# Shaping a nanobody against an acyl carrier protein

The target, an acyl carrier protein from Eubacteriales: MSMEKQFKELVSQYCQVSPDNLKGDSRFREDLDFSSLDFMSFLGELEDEFDIELQQERIVNIRTIDEALSMIQDLQEAS

The starting nanobody: QVQLQESGGGLVQPGGSLRLSCAASGFSLSENFMYWVRQAPEKGLEWVSTIDRRRGNTYYADSVKGRFTVSRDNAKNTLYLQMNSLKPEDAAQYYCAKLDRRPSGGRRFYRGQGTQVTVSS

Structure prediction before any mutation:
């Protein structure tokens, strides 16, 4: 299963948008209605799902699906 | 069995400080994202702070940034929230929490009974 498909399935558990309808420019808060609690909970699940350690500098800059995917790819390559 | 017990709340004047504690059992704090949330009467849960599992990076809601500090003691399996410069809008029931995913697809917060923080002018 691709990392992108696995990621979008996880996102869809926090919103009313199916994985197939998530666009790369979809914004977590503005377009997908993530609360701050939703987003911080989602980050915790990303660490578990992808076996990565999140970095504070990257997290503060994440607004969209593509930005989060890029972060995951970078963190997996760095570990 | 996962259990969380908050303590350390109380009545404080504006500008005062409190330190909340959360004793955890049934799981290790160092292996879980841990959350502080709060709830004022007739309002939903508001996220306050998060500490990530291994590195202990901390995150704060804008409304508390610079005033609250989350920390943990892994040897005692206890989470802390140091609250300084308290304001009336900080008055709430405070909970520590962990998230668990149910196999049926829902999400479940494990939280304790909470501890009340009251800020009176």

The site is largely helical. Target L37 and M40 form a hydrophobic patch, covered by binder Y35, V37, W47 and Y59. Nearby, the acidic target residues E45, E47, D48 and E53 face arginines from the binder's CDR2 and CDR3 loops.

All structures are computed, not measured, as is every verdict on whether binding rises, falls or holds. Numbering is sequential along each chain, and substitutions are always in the binder. The parent sequence is the best design so far.

## Candidate 1

We begin with F to Y at position 109, a CDR3 ring resting on target L37. Placed in the starting sequence, it shifts predicted binding very favorably and is carried forward.

Y109 keeps that contact, adds target S41 and hydrogen-bonds to target D38. The hydroxyl probably supplies a polar anchor without sacrificing packing. New hydrogen bonds also appear at binder W47, N57 and Y59.

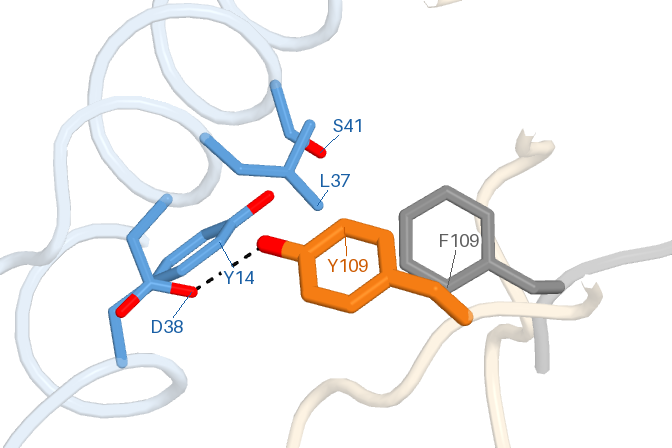
F to Y at position 109 near target L37, D38 and S41, with the old side chain gray, the new one orange and target residues blue. Throughout, dashed lines are the polar contacts of just the one model drawn; a bond that most other predictions lack is treated as absent in the text.

## Candidate 2

This candidate combines R to K at position 53, Y to N at 59 and R to L at 107. In CDR2, R53 pairs with target D48, and Y59 lies against target M40, Q56 and I59. In CDR3, R107 engages target Q13, Y14 and E45.

Benchmarked against the parent sequence, the variant ranks far lower for predicted binding. No reliable bound structure emerges, so contacts cannot assign blame.

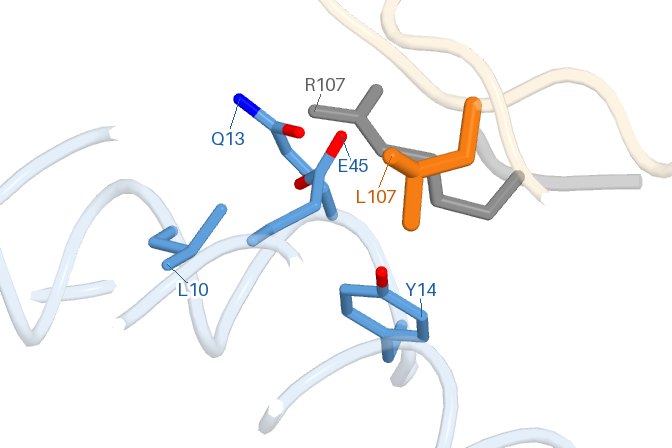
R to L at position 107 near target Q13, Y14 and E45.

## Candidate 3

Next come R to Y at position 54, L to I at 99 and R to G at 107. R54, in CDR2, reaches target D51 and I52, while both CDR3 residues touch target E45.

In the computational screen, the trio is predicted to weaken binding greatly. The binder's placement is uncertain, though losing arginines beside an acidic surface may contribute.

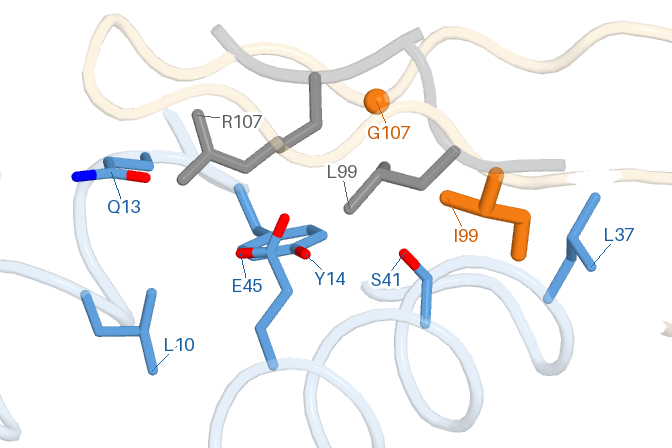
R to G at position 107 and L to I at 99 near target Q13, Y14 and E45.

## Candidate 4

Here E to D at position 31 joins F to S at 33 and L to P at 99. In CDR1, E31 has no steady partner and F33 covers target G44 and E47. Binder L99 meets target E45.

With these in place, the binder is expected to underperform the parent sequence badly. No dependable pose is found; proline might distort CDR3, but its effect is not isolated.

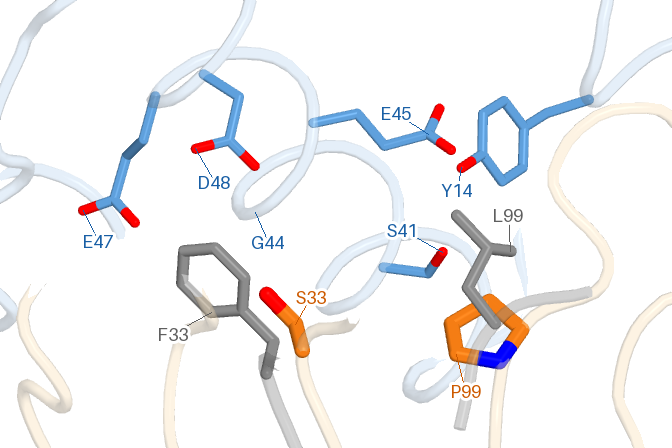
F to S at position 33 and L to P at 99 near target G44, E45 and E47.

## Candidate 5

The substitutions are F to N at position 33, Y to Q at 59 and Y to T at 109. These rings sit over target G44, M40 and L37, respectively, among other residues.

After the changes, predicted affinity is much lower. The complex cannot be modelled with confidence; plausibly, too much aromatic packing disappears at once.

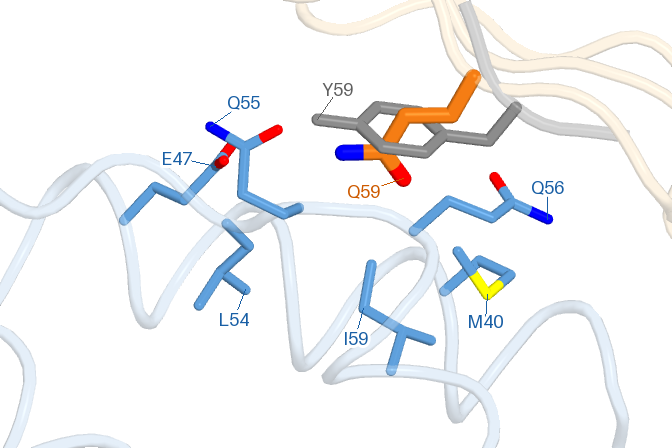
Y to Q at position 59 near target M40, Q56 and I59.

## Candidate 6

R to K at position 53 now comes alone, at the salt bridge to target D48. Carrying it, the binder is predicted to bind about like the parent sequence, which stays.

K53 preserves the bridge, suggesting that either positive side chain serves. This substitution alone does not explain candidate 2.

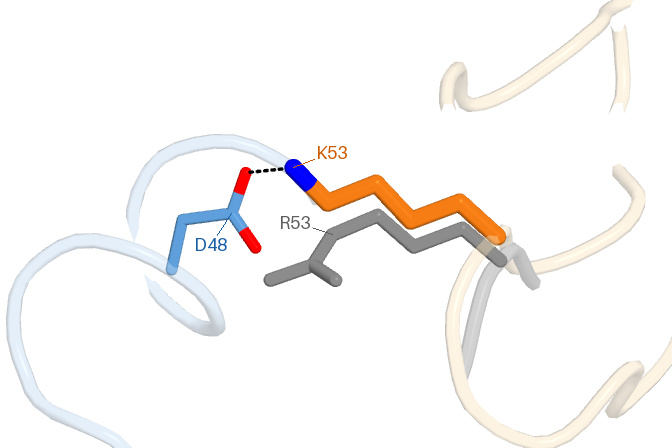
R to K at position 53 near target D48.

## Candidate 7

Consider Y to K at position 59, G to Y at 105 and R to S at 107. Binder Y59 covers target M40, G105 in CDR3 grazes target Q13, and R107 engages target Q13, Y14 and E45.

Placed in the parent sequence, the set shifts predicted binding unfavorably. K59 pairs with target E47 but leaves M40, and neither Y105 nor S107 holds a steady contact. The new salt bridge apparently cannot repay the losses.

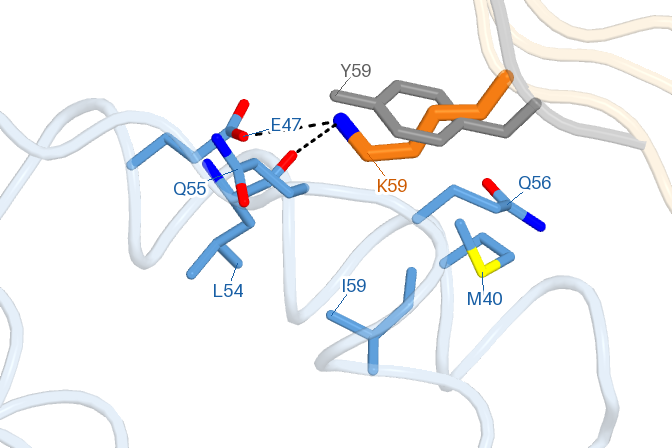
Y to K at position 59 near target M40, E47 and L54.

## Candidate 8

D to S at position 52 replaces a CDR2 acid lying close to another acid, target E47. Against the parent sequence, the variant ranks far lower for predicted binding.

S52 finds no stable partner, and hydrogen bonds rearrange elsewhere, with losses at binder W47, N57 and R107. Removing a like charge should help, so local contacts do not explain this; perhaps the loop shifts.

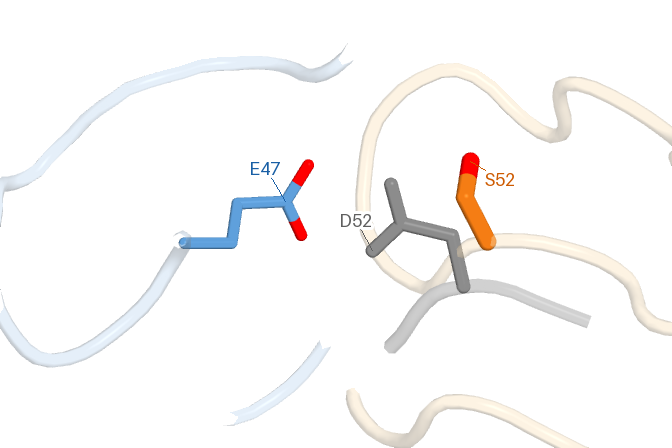
D to S at position 52 near target E47.

## Candidate 9

R to G at position 54 replaces a residue that pairs with target D51 and hydrogen-bonds to the target I52 backbone. The screen predicts much weaker binding.

No trustworthy pose results. Glycine cannot make those side-chain contacts and may also loosen CDR2.

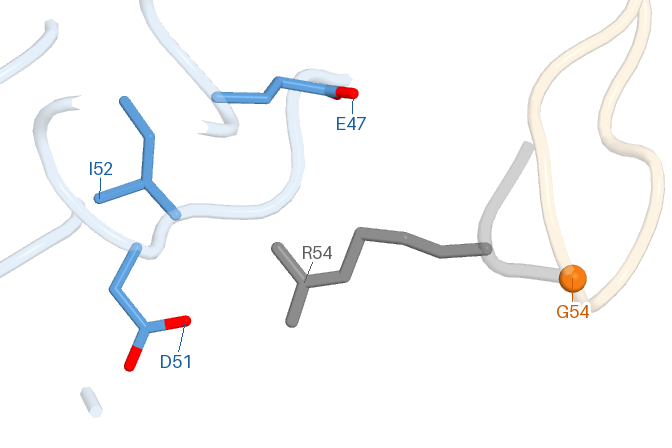
R to G at position 54 near target D51 and I52.

## Candidate 10

This candidate has F to Y at position 33 and R to K at both 53 and 101. Binder F33 covers target G44 and E47. Both arginines pair with target D48, and R101, in CDR3, also with target E45.

With these in place, the modelled binder roughly matches the parent sequence, which is retained. Y33 hydrogen-bonds to target E47, K53 keeps target D48 and K101 keeps target E45. Preserving ring and charges seems sufficient.

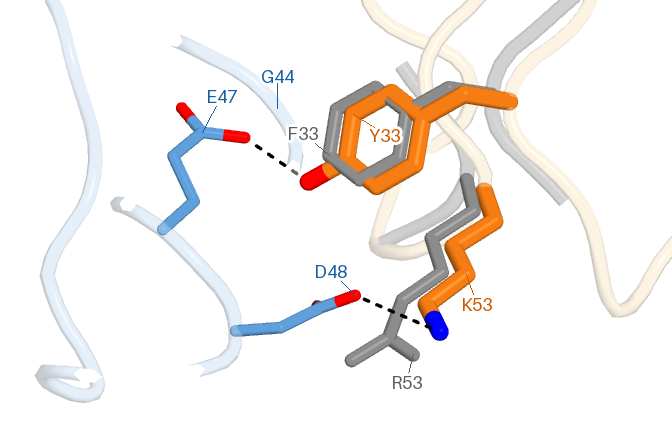
F to Y at position 33 and R to K at 53 near target G44, E47 and D48.

## Candidate 11

Now take D to Y at position 52, R to W at 54 and R to Y at 107. The aspartate neighbors target E47; the arginines pair with target D51 and E45, respectively.

Afterward, computed affinity is far lower. Y52 settles against target L43, G44 and E47, and Y107 against target Y14, while W54 has no lasting contact. Rings probably compensate poorly for lost charge pairing here.

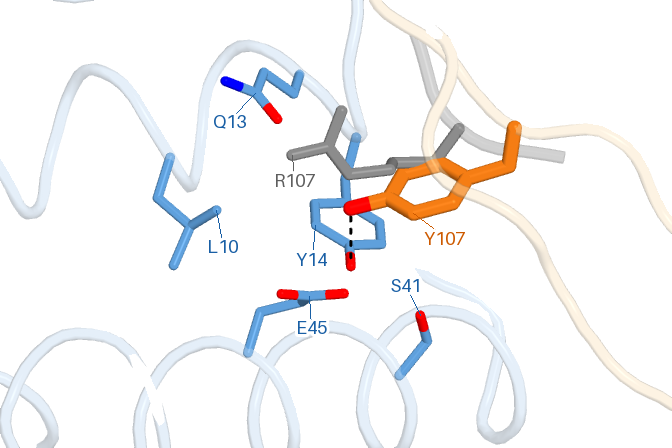
R to Y at position 107 near target Q13, Y14 and E45.

## Candidate 12

Three arginines change: R to K at position 53, R to G at 54 and R to E at 101. Between them, they pair with target E45, D48 and D51.

Carrying these, the binder is predicted to bind far worse than the parent sequence. K53 holds its bridge, G54 loses contact and E101 faces target E45. Repulsion may contribute, but G54 was already costly alone.

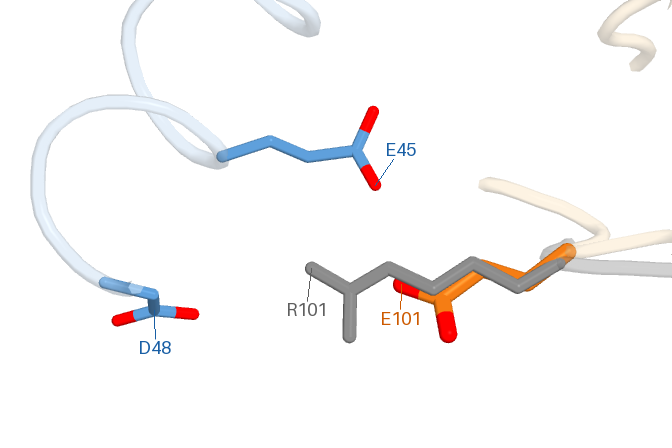
R to E at position 101 near target E45 and D48.

## Candidate 13

F to D at position 33 replaces the ring over target G44 and E47. Introduced into the parent sequence, it shifts predicted binding very unfavorably.

D33 makes no persistent contact, and binder N57 and Y59 lose hydrogen bonds. The likely problem is trading packing for negative charge beside target acids.

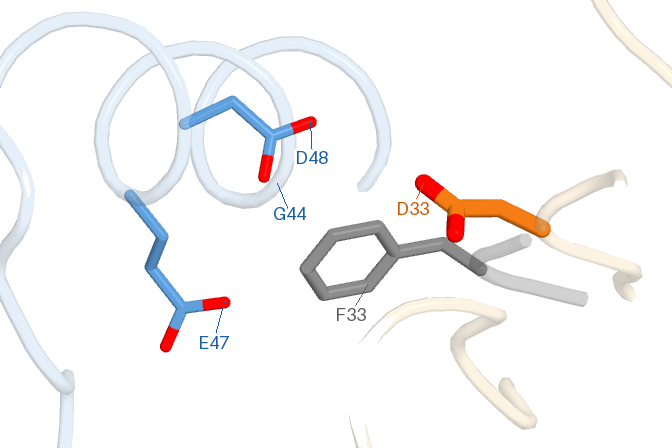
F to D at position 33 near target G44, E47 and D48.

## Candidate 14

Here S to T at position 28 accompanies F to N at 33 and D to R at 52. Binder S28, in CDR1, has no steady partner, F33 covers target G44 and E47, and D52 lies near target E47.

Benchmarked against the parent sequence, the variant ranks higher for predicted binding, and all three substitutions are carried forward.

R52 lies against target G44 and E47 and forms salt bridges with E47 and D48. N33 only brushes the target, T28 stays unengaged, and binder R54 loses target D51. Arginine plausibly takes over the ring's packing while turning repulsion into attraction, although no candidate isolates it.

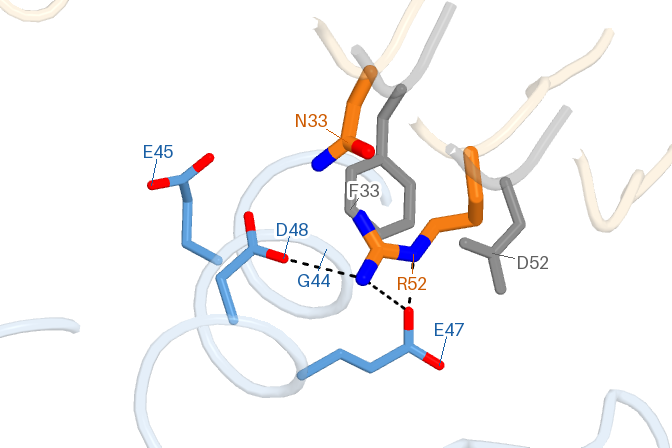
D to R at position 52 and F to N at 33 near target G44, E47 and D48.

## Candidate 15

Y to I at position 109 changes the residue touching target L37, D38 and S41. The screen predicts a large loss of binding relative to the new parent sequence.

I109 merely skims target L37 and cannot hydrogen-bond to D38. Hydrophobicity alone seems insufficient without the ring's reach and its hydroxyl.

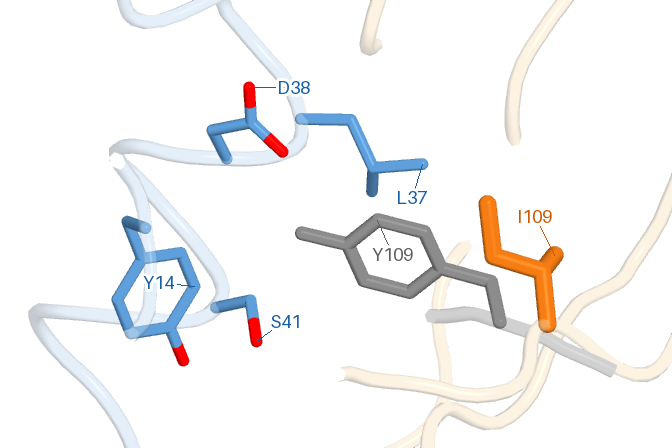
Y to I at position 109 near target L37, D38 and S41.

## Candidate 16

L to N at position 99 replaces the leucine against target E45. With it in place, the binder is expected to roughly match the parent sequence, which is kept.

N99 hydrogen-bonds to target S41, while binder R101 loses its salt bridges and Y59 leaves target M40. Gains and losses may offset each other.

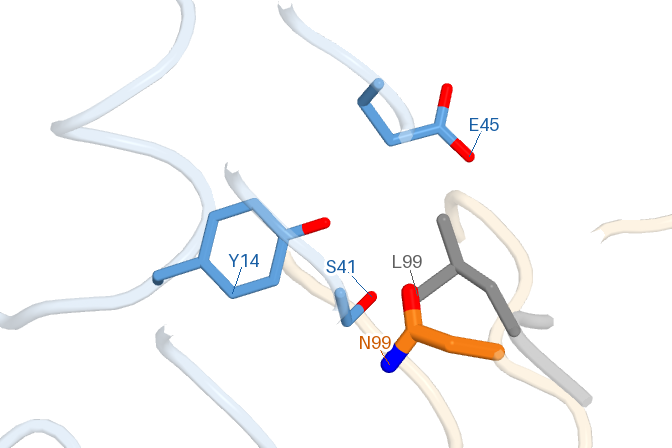
L to N at position 99 near target S41 and E45.

## What this target wants

The best design overall: QVQLQESGGGLVQPGGSLRLSCAASGFTLSENNMYWVRQAPEKGLEWVSTIRRRRGNTYYADSVKGRFTVSRDNAKNTLYLQMNSLKPEDAAQYYCAKLDRRPSGGRRYYRGQGTQVTVSS

It carries S to T at position 28, F to N at 33, D to R at 52 and F to Y at 109. Its predicted binding is far better than the starting nanobody's, with moderate confidence in the modelled interface.

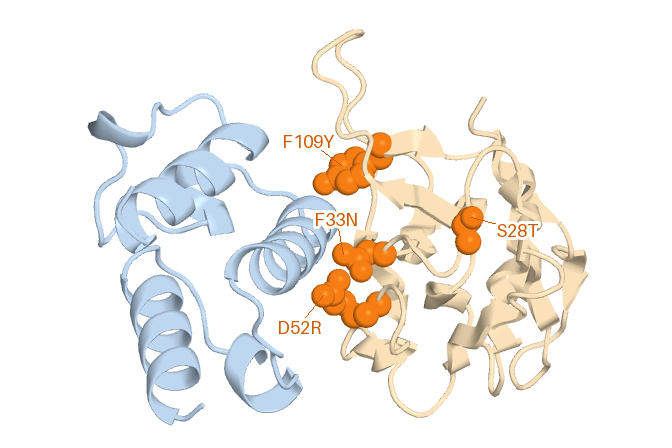
The final complex, with the target pale blue, the binder pale orange and side chains differing from the start as orange spheres.

The predictions favor aromatic cover over target L37 and M40, supplied by binder Y35, W47, Y59 and Y109. The clearest preference is tyrosine at 109, which both packs and hydrogen-bonds to target D38.

They also favor positive charge facing target E45, E47 and D48, supplied by binder R52, R53 and R101. Lysine serves at 53 and, in combination, at 101. Position 99 accepts leucine or asparagine, and the ring at 33 appears dispensable alongside R52.

The predictions argue against aspartate at binder position 33, serine at 52, glycine at 54, isoleucine at 109, and stripping away several rings or positive charges at once.